# Designing a nanobody against an Actinomycetaceae antibiotic biosynthesis monooxygenase

Target sequence: MTFVNICALSYPQGAEKMIEERFAHRAEMVDTMEGFRAFKLLRPVEGENRYYVVTEWESEEAFNKYMEWRDTRPDPAKQPQNTGMEITLMNFETVEDTEVAGK

Starting nanobody: QVQLQESGGGLVQAGGSLRLSCAASGRTLSDFSVAWFRQTPGKEREFVAAIGRIGGNTLYADSVKGRLTISRGNAKNTVSLQMNVLKPDDTAVYYCAAWLSNPAFYIYYWGQGTQVTVSS

Computed backbone of the complex, before any changes:
Amino acid sequence: MTFVNICALSYPQGAEKMIEERFAHRAEMVDTMEGFRAFKLLRPVEGENRYYVVTEWESEEAFNKYMEWRDTRPDPAKQPQNTGMEITLMNFETVEDTEVAGK
Amino acid sequence: QVQLQESGGGLVQAGGSLRLSCAASGRTLSDFSVAWFRQTPGKEREFVAAIGRIGGNTLYADSVKGRLTISRGNAKNTVSLQMNVLKPDDTAVYYCAAWLSNPAFYIYYWGQGTQVTVSS
Repeated sequence: MTFVNICALSYPQGAEKMIEERFAHRAEMVDTMEGFRAFKLLRPVEGENRYYVVTEWESEEAFNKYMEWRDTRPDPAKQPQNTGMEITLMNFETVEDTEVAGK
Repeated sequence: QVQLQESGGGLVQAGGSLRLSCAASGRTLSDFSVAWFRQTPGKEREFVAAIGRIGGNTLYADSVKGRLTISRGNAKNTVSLQMNVLKPDDTAVYYCAAWLSNPAFYIYYWGQGTQVTVSS
């Protein structure tokens, strides 16, 4: 079982390059956290207008431990003030027995 | 969507105290982690103190530990910075910031700042 957090990122027109460049340089810190498994940045193509930041974790506990650590550690030098961006967080667990292994 | 307003700045003699306040409109500050930063002309903005959304967890810059206290207001949508034993080096514009975070980055909202001047 894998715990999956998705952050849907609303963004102003023209910010696409800045978003993608920022994620190219930022993912490494989360990569070192206990229980972290994977990171993906999804660019919208059709049917959705937001970027999706997808992280996968061994458990919800691992994710919550990381987020509690982050909750008091501001990084203002790396974020533009009043960027026009908003986030929506969504949490999931993978469903066992839906694998496609051996195909 | 959230607007932040600092208050409580002013002129104070060295050794004195001030209490800064940060108030929000649009959304409640309880939805955010909140921090204070300060800036003097010609220098980068310096972290001072932060308080988390849950449990009141706090973090302080080493330069202010033991003198400054960040707290949330109980009945109000505010965060305060109690400043004691003030020094001339504490003179700066103080900014309130509120943020939501995700595993990869932070979304910040900033106030316009309040001036604190500490005279010798």

The site spans target helices (including F23 and N64–T72), strands (including L9, F39 and I87) and the R73–P80 loop. The starting nanobody reaches it mainly through CDR3. Numbering is sequential along each chain, with no antibody scheme applied. All structures and effects on binding here are computational predictions, and none has been measured.

## CDR contacts with the target's helices and loop

The starting design, as the current lead, receives S33→D, L59→I and S101→T, and predicted affinity decreases. CDR1's S33 hydrogen-bonds to target D71, while the other two positions only graze the target. An aspartate might repel D71, but the variant cannot be placed reliably.

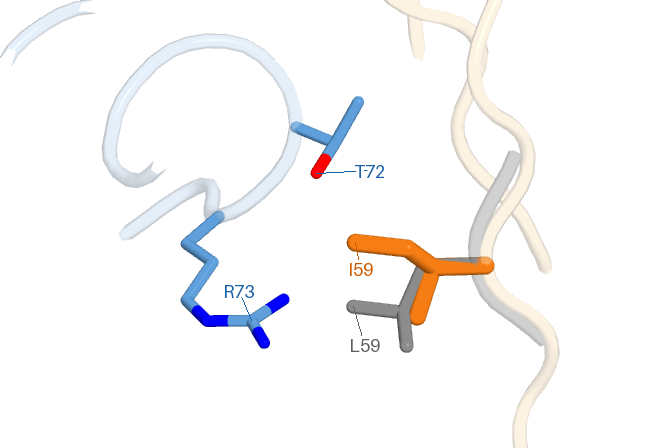
L59→I, overlaid on the earlier pose near target T72 and R73, with the old side chain gray, the new one orange and target residues blue. Here and below, any dashes link polar atoms that lie close in one sampled model; the text goes by what most predictions agree on, which may be fewer bonds.

With P103→K, F105→G and Y109→W in CDR3, the variant is predicted to bind more weakly. In the lead, P103 nestles among target W57, F63 and Y66, F105 meets target L9 and F23, and Y109 is peripheral. Losing hydrophobic contact could matter, though the new pose is uncertain.

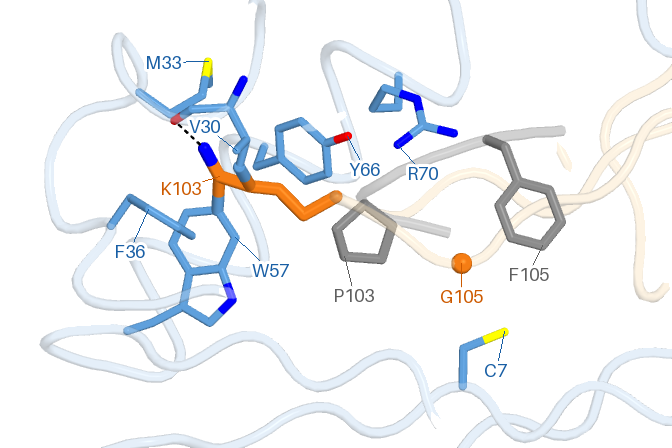
P103→K and F105→G near target W57, Y66 and R70.

Y108→K alone lowers predicted affinity. The tyrosine lies against target P74 and D75 and hydrogen-bonds to the D75 backbone. No dependable pose shows what lysine does instead.

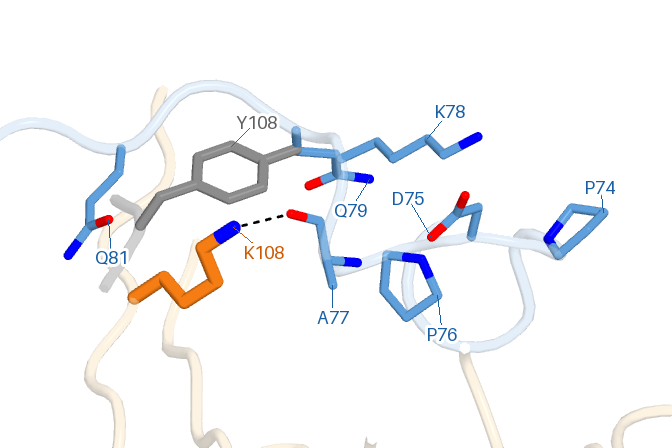
Y108→K beside target P74, D75 and Q79.

T58→S in CDR2 leaves predicted affinity about the same. Threonine only brushes target T72 and serine makes no consistent contact, so the methyl group seems dispensable.

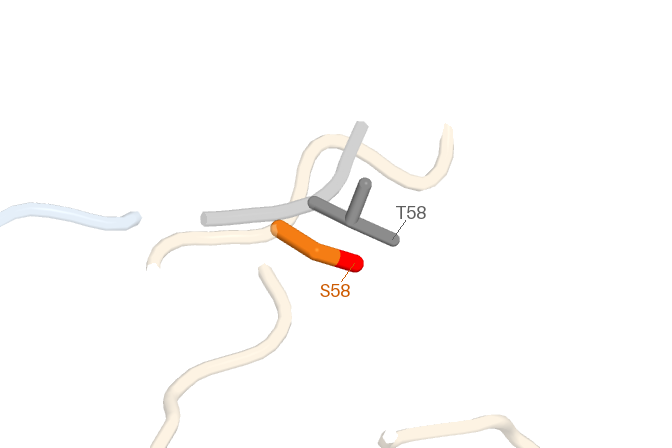
T58→S, with no target residue close enough to draw.

The variant carrying P103→I, F105→Y and I107→K is predicted to bind more weakly. Besides altering the CDR3 tip, it puts a charge where I107 touches hydrophobic target M85 and I87. Its placement is too uncertain to single out a cause.

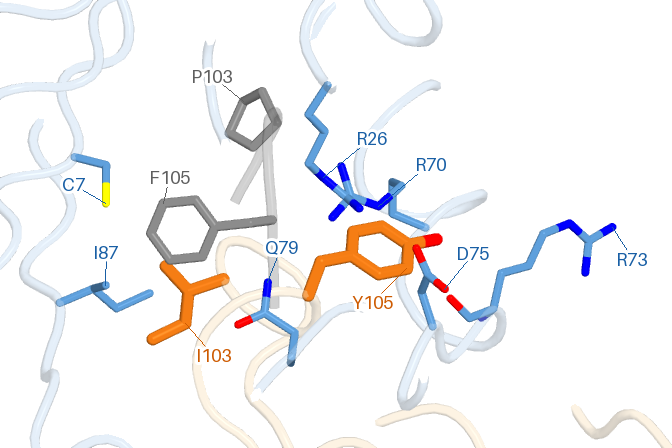
P103→I and F105→Y, overlaid on the earlier pose near target R26, R70 and I87.

Y108→G makes little difference to predicted affinity. It removes the ring that rests on target P74 and D75, suggesting that this tyrosine is not essential here, although the variant's pose is unreliable.

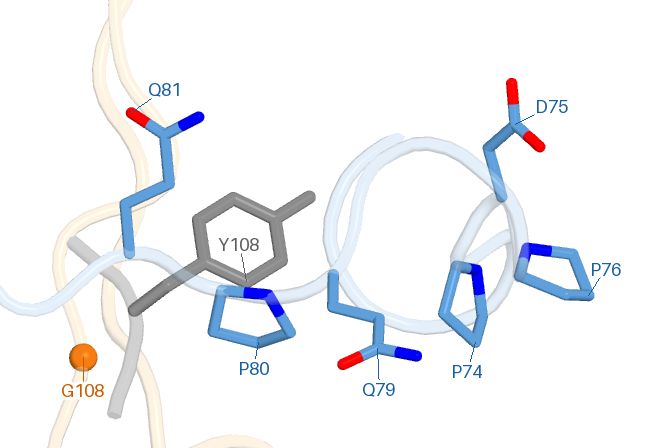
Y108→G beside target P74, D75 and Q79.

After R53→Q in CDR2, predicted affinity holds steady. The salt bridge to target D71 goes, but the backbone hydrogen bond stays. Binder I54 and S101 form new hydrogen bonds to D71, which may compensate.

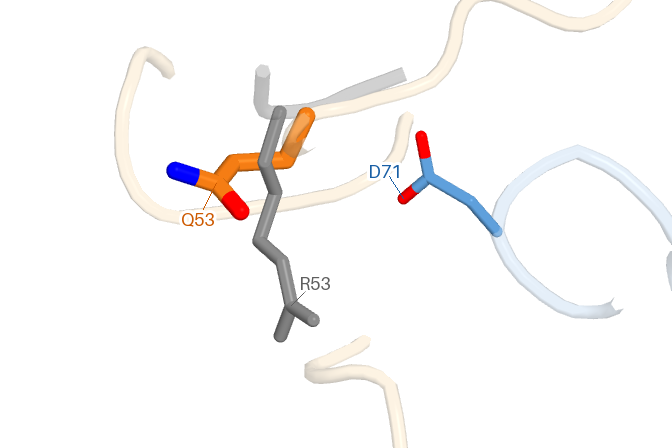
R53→Q beside target D71.

Combining S33→Y, L100→T and F105→L reduces predicted affinity. These replacements change the residues facing target D71, I87 and the L9/F23 patch, respectively. Crowding or lost hydrophobic contact is plausible, but no trustworthy pose emerges.

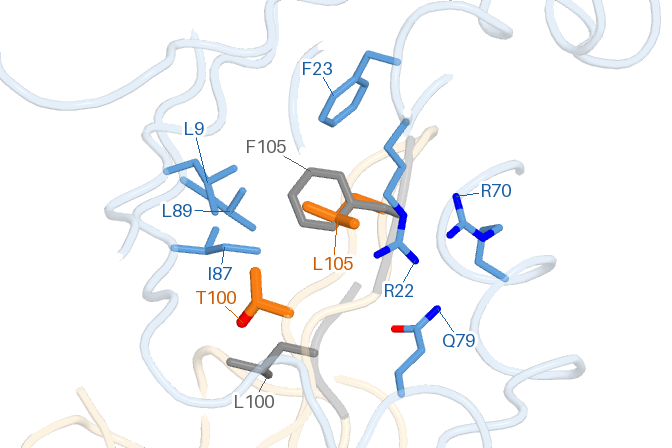
F105→L and L100→T near target L9, F23 and I87.

G52→N, W99→I and P103→S together are predicted to bind about as tightly as the current lead. Position 52 stays marginal, I99 gives up tryptophan's contacts with target T72 and P74, and S103 only skims the target. The nanobody shifts, and new hydrogen bonds from its S101 to target R70 may offset the losses. The starting design remains the lead.

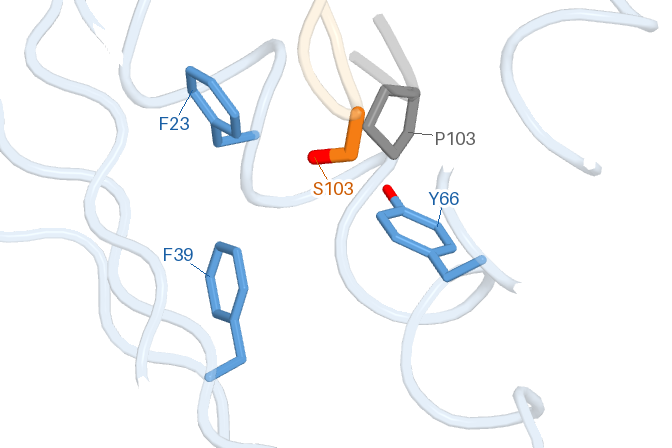
P103→S near target F23, F39 and Y66, with the old binder overlaid on the new pose.

## The CDR2 edge and the CDR3 tip

With G55→S, I107→V and Y108→F, predicted affinity increases greatly. S55 gives CDR2 a hydrogen bond to target E68 where glycine made no lasting contact, and binder N57 bonds to E68 too. V107 keeps the contacts with target M85 and I87, while F108 meets target Q79 in place of P74 and D75. The CDR2 anchor may help, but the replacements cannot be credited separately. This variant becomes the lead.

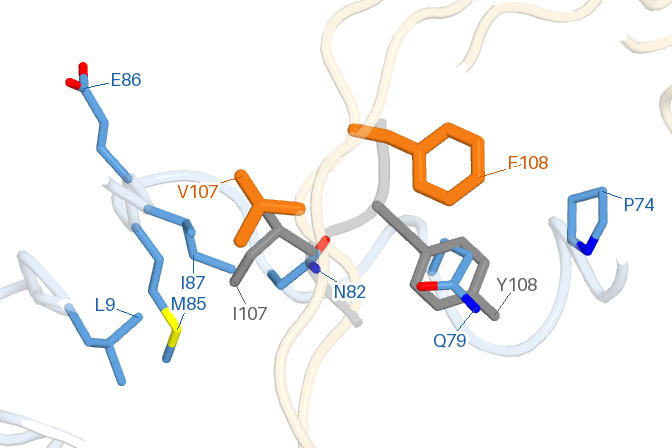
Y108→F and I107→V near target Q79, M85 and I87.

Adding A104→L, F105→Y and Y106→Q gives a variant predicted to bind more tightly. L104 keeps alanine's backbone hydrogen bond to target R22 and reaches further, to target F39 and V53. Y105 stays against target L9, I19 and M85 and adds P80. Q106 trades tyrosine's contacts with target R70 for hydrogen bonds to the R73 and D75 backbone and to Q79. Fuller hydrophobic packing and a better-secured loop could both contribute, and all three are carried forward.

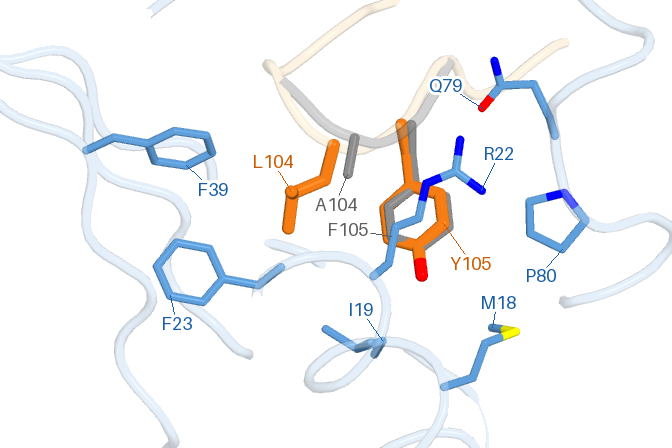
F105→Y and A104→L near target I19, F23 and F39.

S55→D, L59→V and L104→Y lower predicted affinity. D55 brings a negative charge close to target E68, which probably repels it, while V59 still touches target T72. Y104 hydrogen-bonds to target D31 but loses leucine's contact with target V53 and its backbone bond to R22.

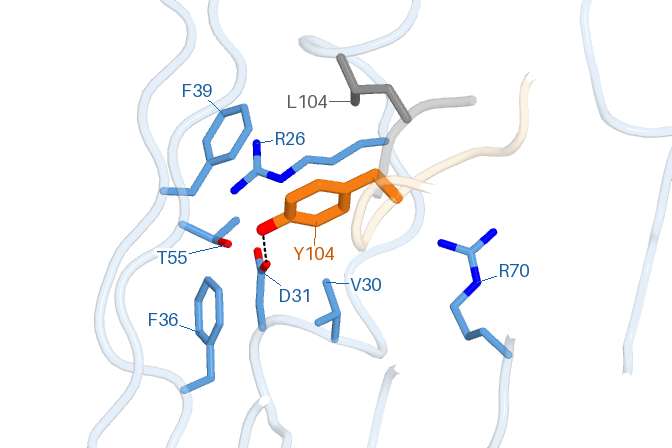
L104→Y near target V30, D31 and F39.

Predicted affinity also decreases for I54→Y, S101→F and P103→N. The new rings extend contact along target M67–D71, and N103 hydrogen-bonds to target Y66 while losing proline's contact with V30. The largely added contacts do not explain the decline.

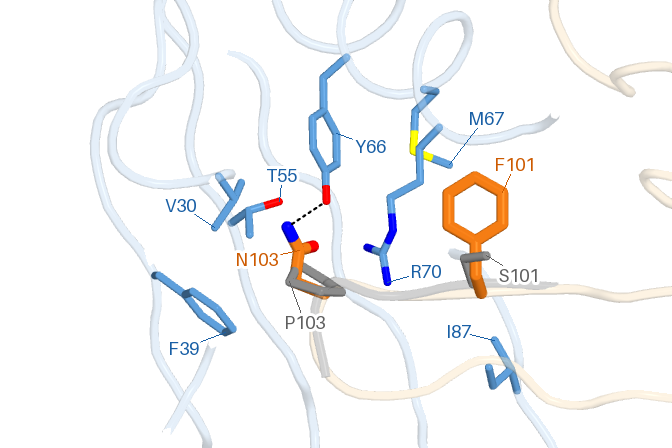
P103→N and S101→F near target F39, Y66 and R70.

The variant with L104→D, Y105→F and F108→R is predicted to bind far more weakly. D104 forms salt bridges with target R22 and R26 but leaves F39 and V53. F105 loses target I19, P80 and M85. R108 hydrogen-bonds to the target loop's backbone but covers less of it than phenylalanine does. The new polar bonds apparently fail to repay the lost packing.

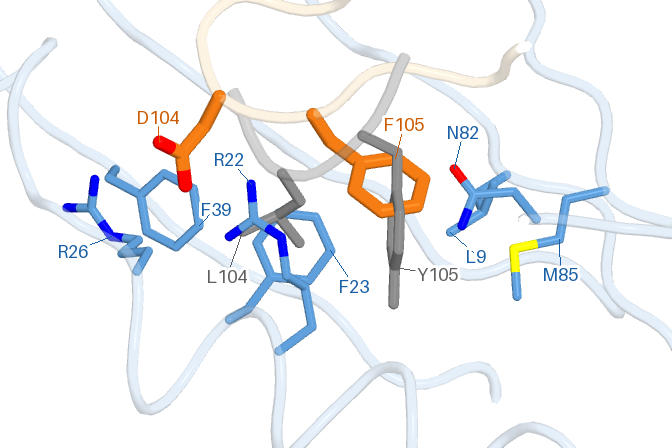
Y105→F and L104→D near target R22, F23 and R26.

## The CDR3 flanks and the neighbouring pocket

S55→R, T58→N and L100→W decrease predicted affinity. Despite its complementary charge, R55 does not keep serine's contact with target E68, and N58 remains peripheral. W100 reaches beyond target I87 to C7 and L89, but binder V107 loses target M85 and I87, perhaps displaced by the larger ring.

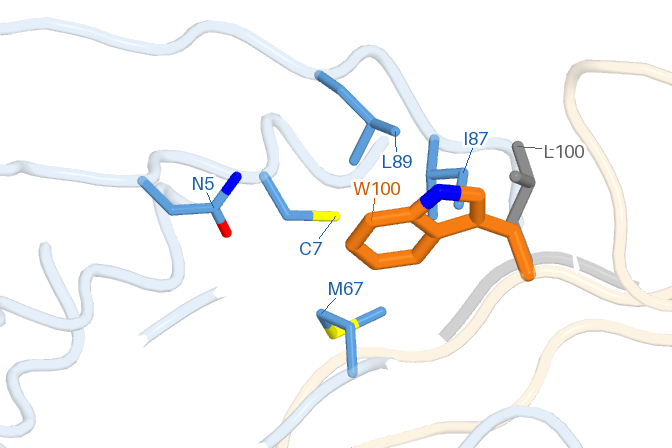
L100→W near target C7, I87 and L89.

W99→Y is predicted to tighten binding. Tyrosine retains tryptophan's contacts with target D71 and P74 and adds a hydrogen bond to the D71 backbone, which binder S33 relinquishes. Binder S101 also bonds to D71. A ring with a polar tip seems to suit this junction of helix and loop, and the variant takes over as lead.

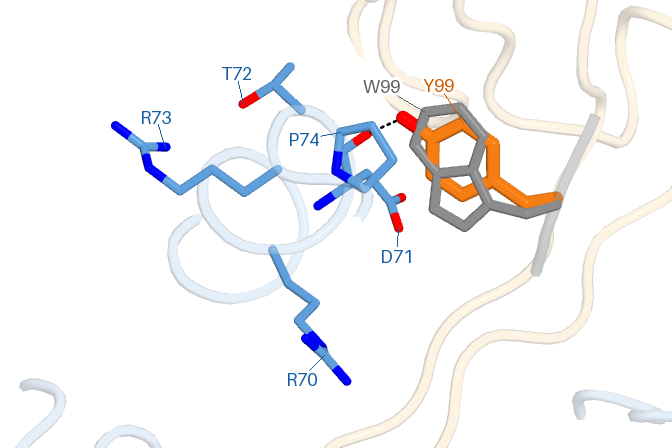
W99→Y near target D71 and P74.

On its own, L104→Y reduces predicted affinity. Tyrosine again bonds to target D31 and loses target R22 and V53, while binder S33 and R53 lose their polar links to target D71. The ring may be too large to sit as leucine does.

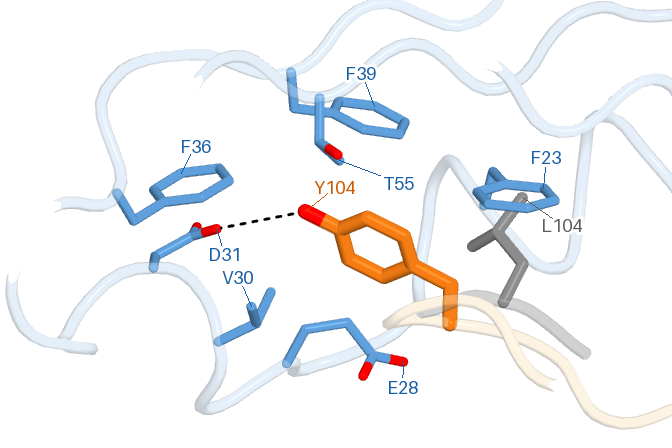
L104→Y near target F23, D31 and F39.

For F108→M, predicted affinity falls sharply. Methionine keeps target P76 and Q79 but loses P74 and D75, and the salt bridge from binder R53 to target D71 disappears. In this lead's pose, a flat ring probably supports the loop better than a flexible chain.

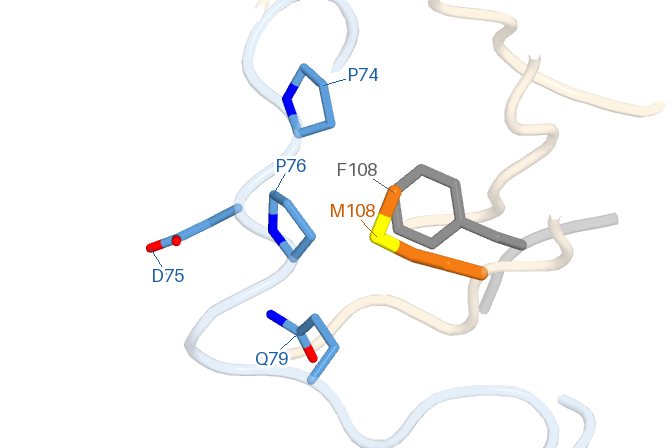
F108→M beside target P74, D75, P76 and Q79.

## The interface as a whole

The best design carries G55→S, W99→Y, A104→L, F105→Y, Y106→Q, I107→V and Y108→F. It is predicted to bind far more tightly than the start, with a confidently modelled interface.

Final nanobody: QVQLQESGGGLVQAGGSLRLSCAASGRTLSDFSVAWFRQTPGKEREFVAAIGRISGNTLYADSVKGRLTISRGNAKNTVSLQMNVLKPDDTAVYYCAAYLSNPLYQVFYWGQGTQVTVSS

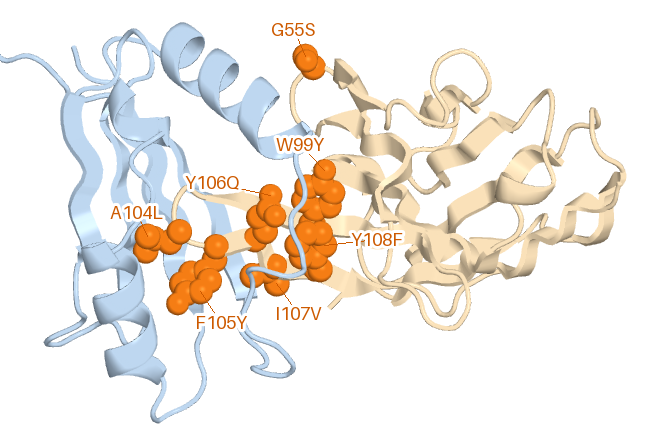
The final complex, with the target pale blue, the binder pale orange and side chains that differ from the start as orange spheres.

The predictions favor a CDR3 that fills the target's hydrophobic patches: proline at binder position 103 against V30, F39 and Y66, leucine at 104 against F23 and V53, tyrosine at 105 against L9 and I19, and aliphatic residues at 100 and 107 against I87. Along the target loop, they favor glutamine at 106 for backbone hydrogen bonds and phenylalanine at 108 for broad packing. Target E68 and D71 pair with hydroxyl groups at binder 55 and 99.

The clearest replacements to avoid in the improved interface are tyrosine at 104 and methionine at 108, each tested alone. Charges at 55, 104 or 108 and extra bulk at 100 or 101 also look unfavorable there, though that evidence comes from combined replacements.